The target is an alpha/beta hydrolase fold-3 domain-containing protein from Bacillota.

Target sequence: MVNWRELHVTEEEQKKIQEVIDSGAGKTLPKEKLEEFKTGHEESFMISTEAGDIRVYYYRPAGSEGKVLPAYLNLHGGGFVKGRRDQDTVLDRNYCEKTGWAVIDIDYIPAPTVRYPGQVYQTYGVLQYCTDQANAEKLGIDPECIVLGGHSAGGNLTAAATLMAIDRNGRLPKGIILDYAVLDNSTSASEKRNGDSNPSLPLWKQELYSKMYADPDQRNEVYCSPALASDEQLRRMPMTLMLYCENDVFCDEAAAFQSRLLAQGIQVYGKRFFHSSHGFTVRRNGEYEVAEKMIFEFLNMMRYFE

Starting binder sequence: MKRILGPKATEEQRKEALEEFREFLRERGAPEESINSIVKTVDEYYDGAILPRPGGEEKDFFTPDDFEEEDFR

Structure prediction before any mutation:
Amino acid sequence: MVNWRELHVTEEEQKKIQEVIDSGAGKTLPKEKLEEFKTGHEESFMISTEAGDIRVYYYRPAGSEGKVLPAYLNLHGGGFVKGRRDQDTVLDRNYCEKTGWAVIDIDYIPAPTVRYPGQVYQTYGVLQYCTDQANAEKLGIDPECIVLGGHSAGGNLTAAATLMAIDRNGRLPKGIILDYAVLDNSTSASEKRNGDSNPSLPLWKQELYSKMYADPDQRNEVYCSPALASDEQLRRMPMTLMLYCENDVFCDEAAAFQSRLLAQGIQVYGKRFFHSSHGFTVRRNGEYEVAEKMIFEFLNMMRYFE
Amino acid sequence: MKRILGPKATEEQRKEALEEFREFLRERGAPEESINSIVKTVDEYYDGAILPRPGGEEKDFFTPDDFEEEDFR
């Protein structure tokens, strides 16, 4: 249930937010797309976190019964305000089939029903659950080979929850994937180089989504804006894959974050895409085949790192 | 010692870093098919990387002081 008083929005803005909420779960995909990739086992269940019970969708590849698998924990995009959709199911199945990893998709509660920092606690909680030895054994996954990754807002939650694990001396993922991630919520889209580059997400809508997620005075907190992390925090980051687009509002903050990780000696792998735009890996357009190959090989090489 | 595979690396430095990375993966038990696939992807698509070296510890790496934000733009 939305706490409208907390949002500090005009009556007109409240109507627009309600339209976003009502358009929610939204889009379905044709059955042939949804079933393009094959898995062996699929289920969902609830994980208890500091910020509520969270549903996860769990996928195992065919022929993996009884095996202990590495696990990819996924965080979907959608400006923190859109829920998990059919496109995310396709991603989960694709990643599971192509890599042979278990995939665990985190269905965090969208803003403004839960607001910052709730989703960060939810992501962190699932990460701690999956890296716990006893839970990992029950799941049939290797708690020492877990990669956390996400797209857009999901990339934000990936970075933020990892920083929370660093700060709390919690269990870290072995690696993370930041795919056109939101890293700086402290700078408004209107002040960013590519802020008006996406006709489907005009500046007023980006600001509306920001209001739904976090109050202005929270946006400069590290778990809202991982770009503001200290060098000491960044020095403790795990292996990181960074994918981002030249023609994207988040390009410059991704490039800066990558540079800072390199300066701290982190194993950072990455690519700036010049012929693709925000969302391309999930929509599977543009240079998505290159991006998928990079992601799948990043996961593949994880097996050989300590 | 890690190798930095950035835009300023010479062709010789690039070759050496990739060969050391192959050996690192081999030391860790990667089959040759996986090594070839991983290294090809790094070589073709990565704009910059810090790569581990055979026999080295994780903290034995080149400092990336010669990288700047603009190297990734």
């Amino acid at each position: 249930m939305v706490n409208w008083r907390e949002l500090h929005v005009t009556e007109e803005e409240q109507k627009k937010i309600q339209e976003v909420i009502d358009s929610g779960a939204g889009k379905t995909l044709p059955k042939e797309k949804l079933e393009e990739f094959k898995t062996g086992h699929e289920e969902s269940f609830m994980i208890s976190t500091e910020a509520g019970d969270i549903r996860v969708y769990y996928y195992r590849p065919a022929g993996s019964e009884g095996k202990v698998l590495p696990a990819y924990l996924n965080l979907h995009g959608g400006g923190f305000v859109k829920g998990r959709r059919d496109q995310d199911t396709v991603l989960d199945r694709n990643y599971c089939e192509k890599t042979g990893w278990a995939v665990i998709d985190i269905d965090y509660i969208p803003a403004p029903t839960v607001r910052y920092p709730g989703q960060v606690y939810q992501t962190y909680g699932v990460l701690q659950y999956c890296t716990d030895q006893a839970n990992a054994e029950k799941l049939g996954i290797d708690p020492e080979c877990i990669v956390l990754g996400g797209h857009s807002a999901g990339g934000n939650l990936t970075a933020a929850a990892t920083l929370m694990a660093i700060d709390r001396n919690g269990r870290l993922p072995k690696g993370i994937i930041l795919d056109y991630a939101v890293l700086d919520n402290s700078t408004s889209a209107s002040e960013k180089r590519n802020g008006d580059s996406n006709p489907s997400l005009p500046l007023w809508k980006q600001e509306l989504y920001s209001k739904m997620y976090a109050d202005p005075d929270q946006r400069n907190e590290v778990y809202c804006s991982p770009a503001l992390a200290s060098d000491e925090q960044l020095r403790r980051m795990p292996m990181t894959l960074m994918l981002y687009c030249e023609n994207d509002v988040f390009c410059d903050e991704a490039a800066a974050f990558q540079s800072r990780l390199l300066a701290q000696g982190i194993q950072v792998y990455g690519k700036r895409f010049f012929h693709s735009s925000h969302g391309f890996t999930v929509r599977r357009n543009g240079e998505y085949e290159v991006a998928e190959k990079m992601i799948f090989e990043f996961l593949n090489m994880m097996r050989y790192f300590e | 010692m890690k190798r930095i595979l950035g835009p300023k690396a010479t062709e010789e430095q690039r070759k050496e870093a990739l060969e050391e990375f192959r050996e690192f993966l081999r030391e860790r038990g990667a089959p040759e098919e996986s090594i070839n696939s991983i290294v090809k992807t790094v070589d073709e698509y990565y704009d910059g990387a810090i790569l581990p070296r055979p026999g080295g510890e994780e903290k034995d790496f080149f400092t990336p002081d010669d990288f700047e934000e603009e190297d990734f733009r």

Every structure and every outcome below is computed, a prediction at the binding interface rather than a laboratory measurement.

## Variant 1: positions 46 and 67

The starting binder is the first parent sequence. The edits are Y to K at position 46 and F to L at position 67. Y46, in the loop after the binder's second helix, lies against Y269 and M294 of the target. F67, in the C-terminal loop, rests on target L262.

Predicted affinity stays about level, so the parent sequence is unchanged. L67 keeps the contact with L262, while K46 has no steady partner and the whole pose shifts. Binder Y45 now reaches target K271, which may help offset the loss at position 46.

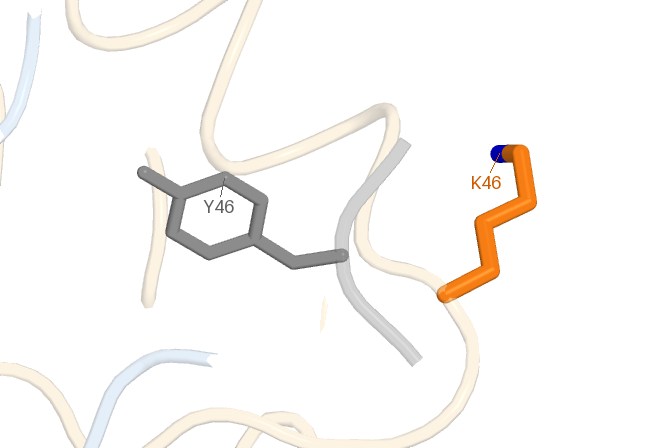
Close-up of Y46K, the old binder laid onto the new pose, with the old side chain gray and the new one orange; no target residue, blue in these views, is close enough to be drawn. Only one of the repeated predictions is pictured each time, with dashes for its possible hydrogen bonds; a bond that most other predictions lack is treated as absent in the text.

## Variant 2: position 42

The edit is V to I at position 42, in the binder's second helix. V42 has no steady contact with the target.

Predicted affinity increases, and I42 is carried into the parent sequence. The new side chain only grazes target Y269 and M301, but the pose shifts with it. Y46 gains a side-chain hydrogen bond to the backbone of target M294, while R28 loses its bond to the backbone of Y304. The slightly larger nonpolar side chain may help seat the helix, though its own contacts are too faint to settle the matter.

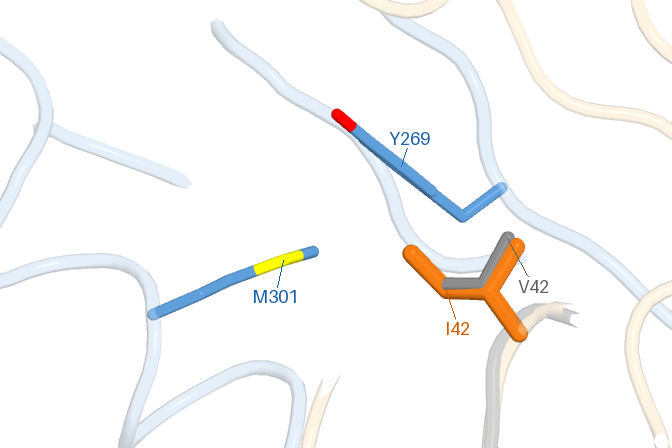
Close-up of V42I, with target residues Y269 and M301.

## Variant 3: positions 48 and 51

The edits are G to V at position 48 and L to V at position 51, both in the binder strand that runs beside the target's edge strand. G48 offers no side chain, but its backbone pairs with that of target G270. L51 lies against target Y269.

Predicted affinity rises by a large margin, and both edits join the parent sequence. V48 keeps the backbone pairing and adds contact with L262, Y269 and G270. V51 touches Y269 only lightly. The likely gain is nonpolar surface at position 48, where there was none, but the two edits are not tested apart.

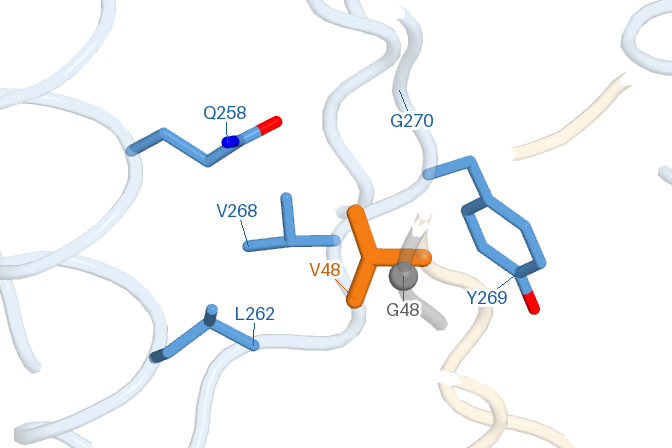
Close-up of G48V, with target residues Q258, L262, V268, Y269 and G270.

## Variant 4: positions 46 and 50

The edits are Y to M at position 46 and I to V at position 50. Y46 touches target Y269 and M294, with a side-chain hydrogen bond to the backbone of M294. I50, in the strand, covers L262, Q267 and V268, and its backbone bonds with V268 and Y269.

The pair is computed to be favorable, and both edits are carried forward. M46 keeps Y269 and M294 but gives up the hydrogen bond. V50 keeps its backbone bonds, Q267 and V268, but leaves L262. On balance contacts are lost, so they do not explain the gain.

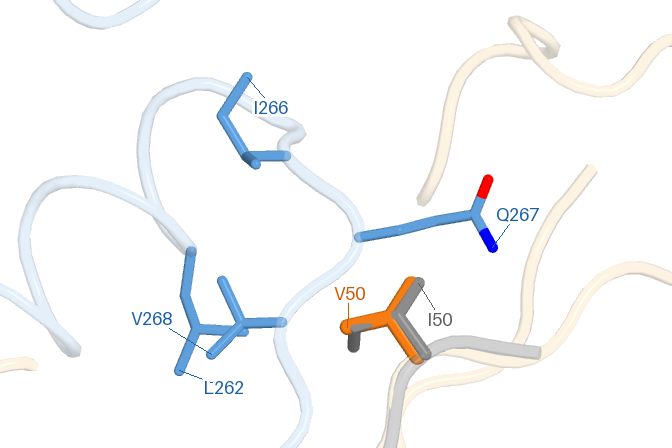
Close-up of I50V, with target residues L262, I266, Q267 and V268.

## Variant 5: positions 30 and 37

The edits are A to K at position 30 and S to Y at position 37. A30, in the loop between the binder's helices, sits against target Y304. S37, in the second helix, hydrogen-bonds to target E297.

Predicted affinity falls sharply, and the parent sequence stands. K30 does form new bonds, to the side chain and backbone of target N300, and still touches Y304. Y37 merely brushes E297. Losing the serine's hydrogen bond may contribute, but the pair does not show which edit costs more.

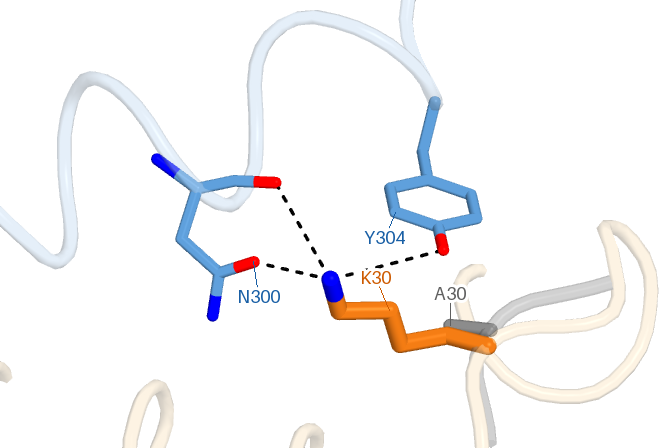
Close-up of A30K, with target residues N300 and Y304.

## Variant 6: position 69

The edit is E to A at position 69, in the binder's C-terminal loop, where E69 lies against target S259.

There is little to separate this variant from its parent in predicted affinity, and E69 stays. A69 touches target A256, and its backbone hydrogen-bonds to S259. Nearby, binder R73 forms a salt bridge with target D252. The glutamate's charge seems to matter little here.

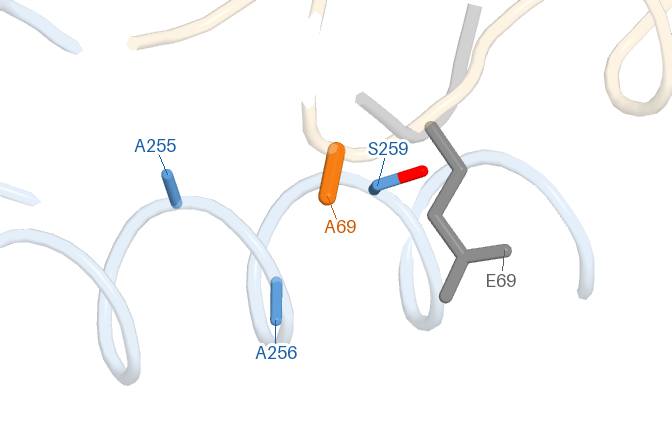
Close-up of E69A, the old binder laid onto the new pose, with target residues A255, A256 and S259.

## Variant 7: positions 49 and 72

The edits are A to I at position 49 and F to L at position 72. A49, in the strand, touches target Y269. F72, near the C-terminus, covers target Q258 and L262.

Predicted affinity decreases, and neither edit is kept. I49 still meets Y269, but L72 has only slight contact with Y244 and Q258 and no longer covers L262. The smaller, non-aromatic side chain probably fills this site less well, although I49 cannot be cleared of blame.

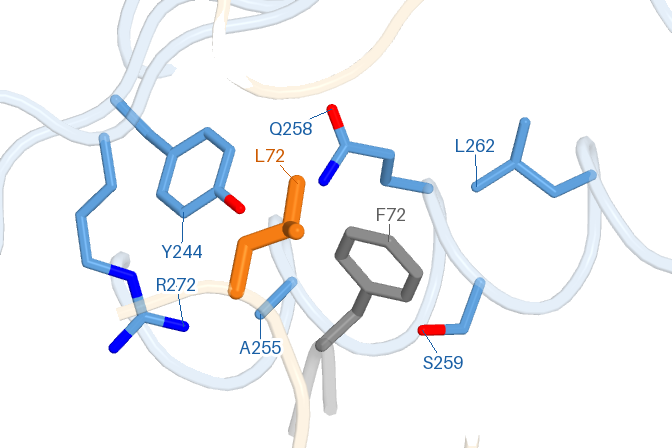
Close-up of F72L, with target residues Y244, A255, Q258, S259, L262 and R272.

## Variant 8: position 69

The edit is E to Q at position 69, again replacing the glutamate that rests on target S259.

Predicted affinity is essentially unchanged, and the parent sequence keeps E69. The side chain of Q69 hydrogen-bonds to the backbone of target D252 and touches A255 and A256. As with alanine, the contacts rearrange without a clear effect, which suggests a forgiving position.

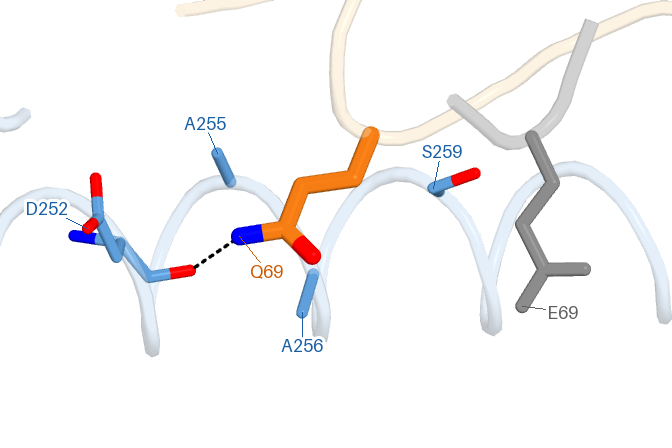
Close-up of E69Q, the old binder laid onto the new pose, with target residues D252, A255, A256 and S259.

## Variant 9: positions 41 and 58

The edits are T to V at position 41 and E to K at position 58. T41, in the second helix, touches target K293, M294 and E297. E58, in a loop, only grazes target Q267.

The prediction puts the variant about even with its parent, which is retained. V41 keeps all three neighbors, and K58 has no steady one. Valine and threonine are similar in size, which may be why the swap at position 41 passes quietly.

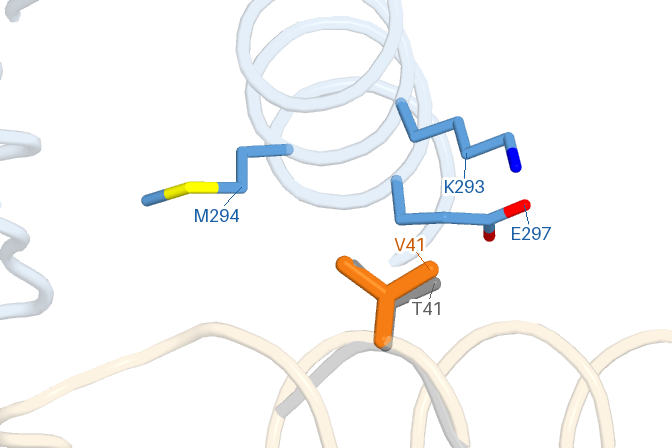
Close-up of T41V, with target residues K293, M294 and E297.

## Variant 10: positions 2 and 62

The edits are K to R at position 2 and F to L at position 62. K2, in the binder's first strand, lies along target Q267. F62, in a loop, covers target G265.

Predicted affinity barely moves, and the parent sequence remains. The side chain of R2 stays on Q267 and adds hydrogen bonds to it and to the backbone of G265. L62 loses steady contact. The gain at one position may balance the loss at the other.

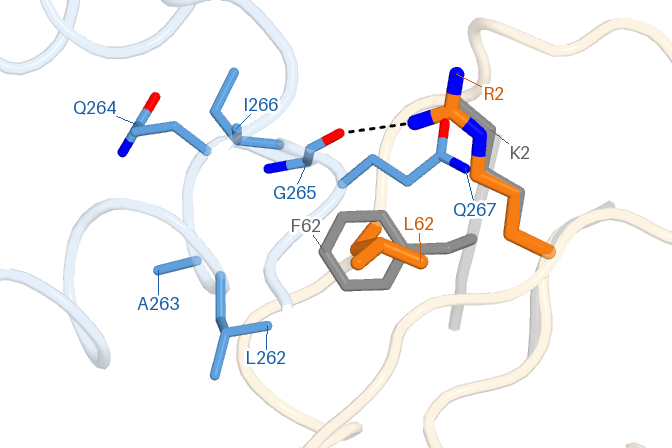
Close-up of K2R and F62L, with target residues L262, A263, Q264, G265, I266 and Q267.

## Variant 11: positions 28 and 46

The edits are R to Q at position 28 and M to Q at position 46. R28, in the first helix, touches target Y304 and hydrogen-bonds through its side chain to that residue's backbone. M46 rests on target Y269 and M294.

This pair is computed to be unfavorable and is dropped. Q28 still touches Y304 but loses the hydrogen bond. Q46 keeps its neighbors and gains a side-chain bond to the backbone of G270. The lost arginine bond is a plausible cost, but the edits are not separated.

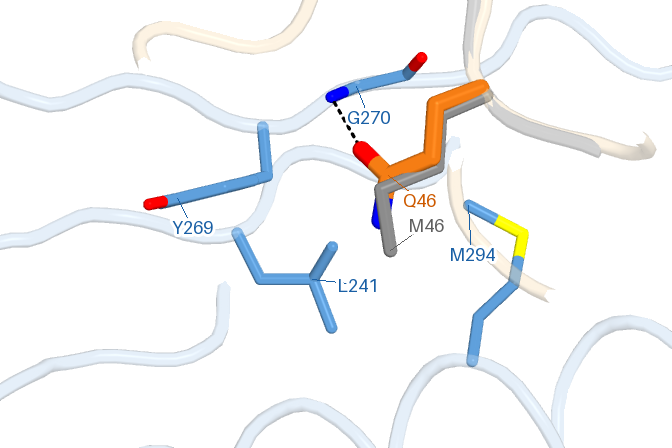
Close-up of M46Q, with target residues L241, Y269, G270 and M294.

## Variant 12: positions 30 and 48

The edits are A to F at position 30 and V to T at position 48. A30 sits against target Y304; V48 covers Q258, L262 and G270 and pairs with G270 through its backbone.

Predicted affinity drops a long way, and the parent sequence stands. F30 reaches M301, Y304 and F305, and T48 keeps its contacts while adding a hydrogen bond to Q258. Elsewhere, binder L25 leaves Y304 and R28 loses its bond to the Y304 backbone. The bulk of F30 may be crowding these neighbors.

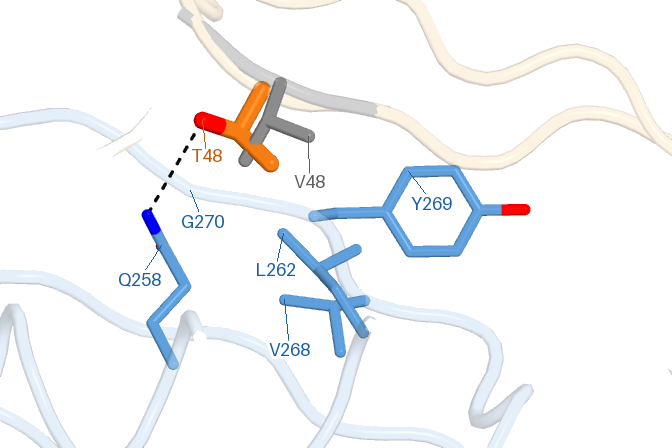
Close-up of V48T, with target residues Q258, L262, V268, Y269 and G270.

## Variant 13: positions 41 and 62

The edits are T to R at position 41 and F to L at position 62. T41 touches target K293, M294 and E297, and F62 covers G265.

Predicted affinity declines, so neither edit is adopted. R41 lies near K293, a like charge, and loses M294; L62 again has no steady contact. Since F62L was level alongside K2R, repulsion at R41 is the likelier cause, though not a proven one.

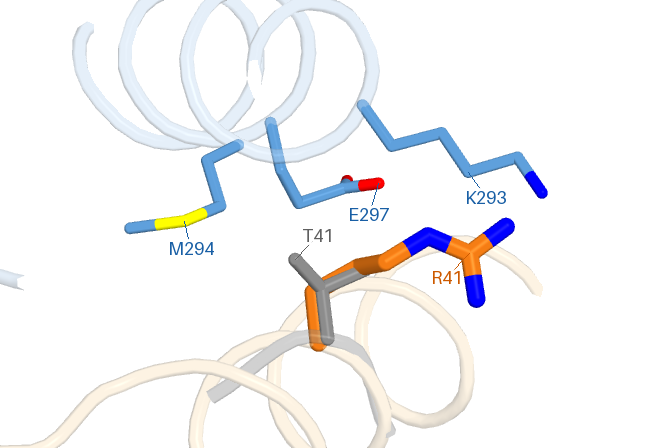
Close-up of T41R, with target residues K293, M294 and E297.

## Variant 14: position 62

The edit is F to M at position 62, where F62 covers target G265.

No clear change in predicted affinity appears, and F62 remains. M62 holds the contact with G265. Another sizable nonpolar side chain seems to serve about as well.

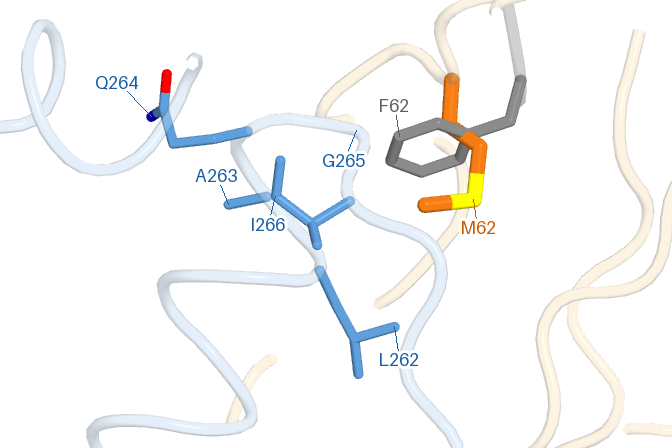
Close-up of F62M, with target residues L262, A263, Q264, G265 and I266.

## Variant 15: positions 48 and 67

The edits are V to Y at position 48 and F to E at position 67. V48 covers target Q258, L262 and G270, while F67 lies on L262 and A263.

Predicted affinity goes down, and the parent sequence is kept. Y48 retains its backbone pairing and reaches V268 and Y269 but leaves L262. E67 has no steady contact. A charged acid is a poor substitute for a nonpolar ring beside L262 and A263, which may explain part of the loss.

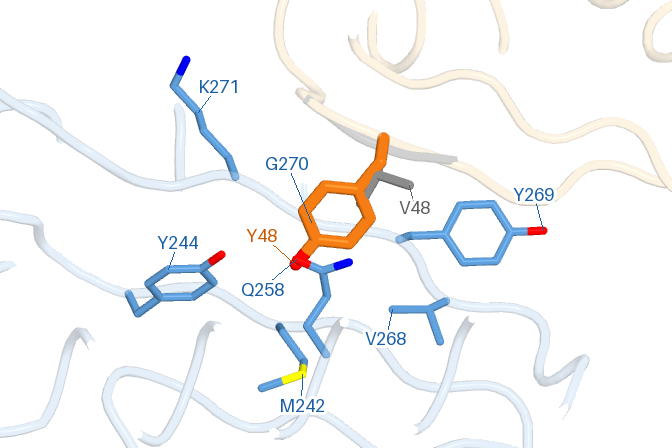
Close-up of V48Y, with target residues M242, Y244, Q258, V268, Y269, G270 and K271.

## Variant 16: positions 24 and 46

The edits are F to D at position 24 and M to R at position 46. F24, in the first helix, lies against target F305; M46 rests on Y269 and M294.

The pair is computed to be strongly unfavorable and is not kept. Neither new side chain has a steady contact, and the pose shifts. L25 and R28 also lose their hold on Y304. Putting charge where both sites had nonpolar contacts is the probable problem.

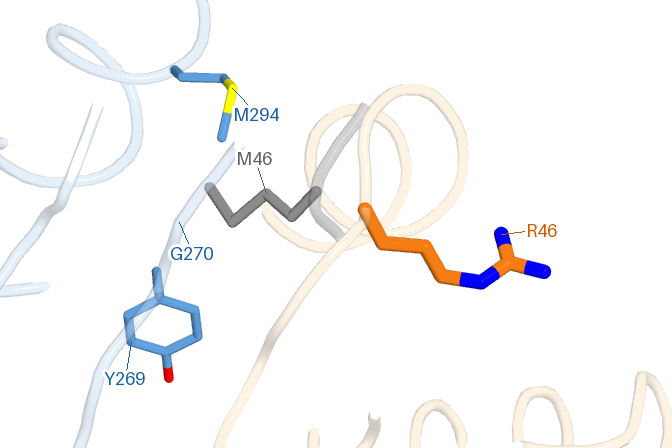
Close-up of M46R, with target residues Y269, G270 and M294.

## Variant 17: positions 30 and 69

The edits are A to D at position 30 and E to Q at position 69. A30 touches target Y304, and E69 touches S259.

Predicted affinity plunges, and the parent sequence stands. The modelled pose is too uncertain for new contacts to be read. E69Q alone was level in this same parent, so A30D is the likely culprit. Like lysine and phenylalanine before it, aspartate is larger than alanine, and lack of room may be the common thread.

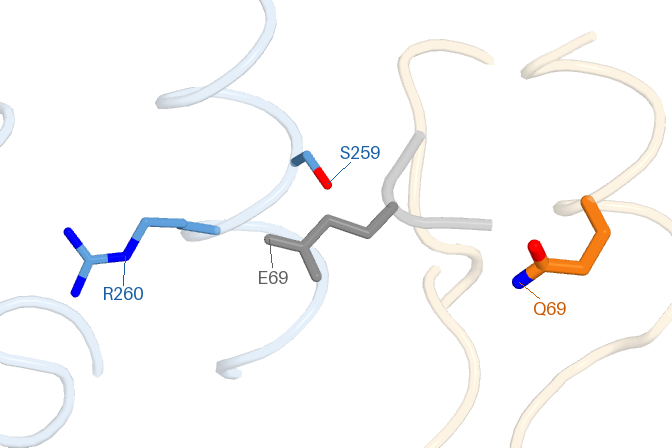
Close-up of E69Q, the variant laid onto the parent's pose, with target residues S259 and R260.

## What this target wants from a binder

The best design overall is the parent sequence left standing after variant 4. It carries V42I, Y46M, G48V, I50V and L51V, and its predicted affinity is far above that of the starting binder.

Final binder sequence: MKRILGPKATEEQRKEALEEFREFLRERGAPEESINSIVKTIDEYMDVAVVPRPGGEEKDFFTPDDFEEEDFR

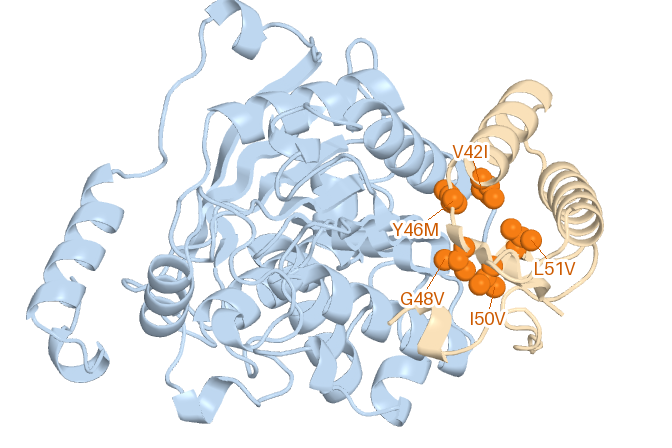
The whole final complex, with the target pale blue, the binder pale orange, and the side chains that differ from the start shown as orange spheres.

The predictions favor a binder strand that pairs with the target's edge strand around V268 to G270. Valine at position 48 suits it, covering L262 without disturbing the backbone pairing; threonine and tyrosine there appear only in losing pairs. At position 46, methionine against Y269 and M294 looks sound, while glutamine and arginine also come only in losing pairs.

Around Y304 and F305, the predictions favor small alanine at position 30, arginine at 28 for its bond to the Y304 backbone, and phenylalanine at 24. Every replacement tried at position 30 accompanies a large loss, with the case against aspartate the clearest.

Near K293, position 41 seems to accept threonine or valine, but a positive charge is best avoided. S37 is worth keeping for its hydrogen bond to E297. Around L262, the predictions favor nonpolar side chains at 67 and an aromatic one at 72, though the losses there came in pairs. Positions 62 and 69 are more forgiving: methionine at 62, and alanine or glutamine at 69, change little on their own.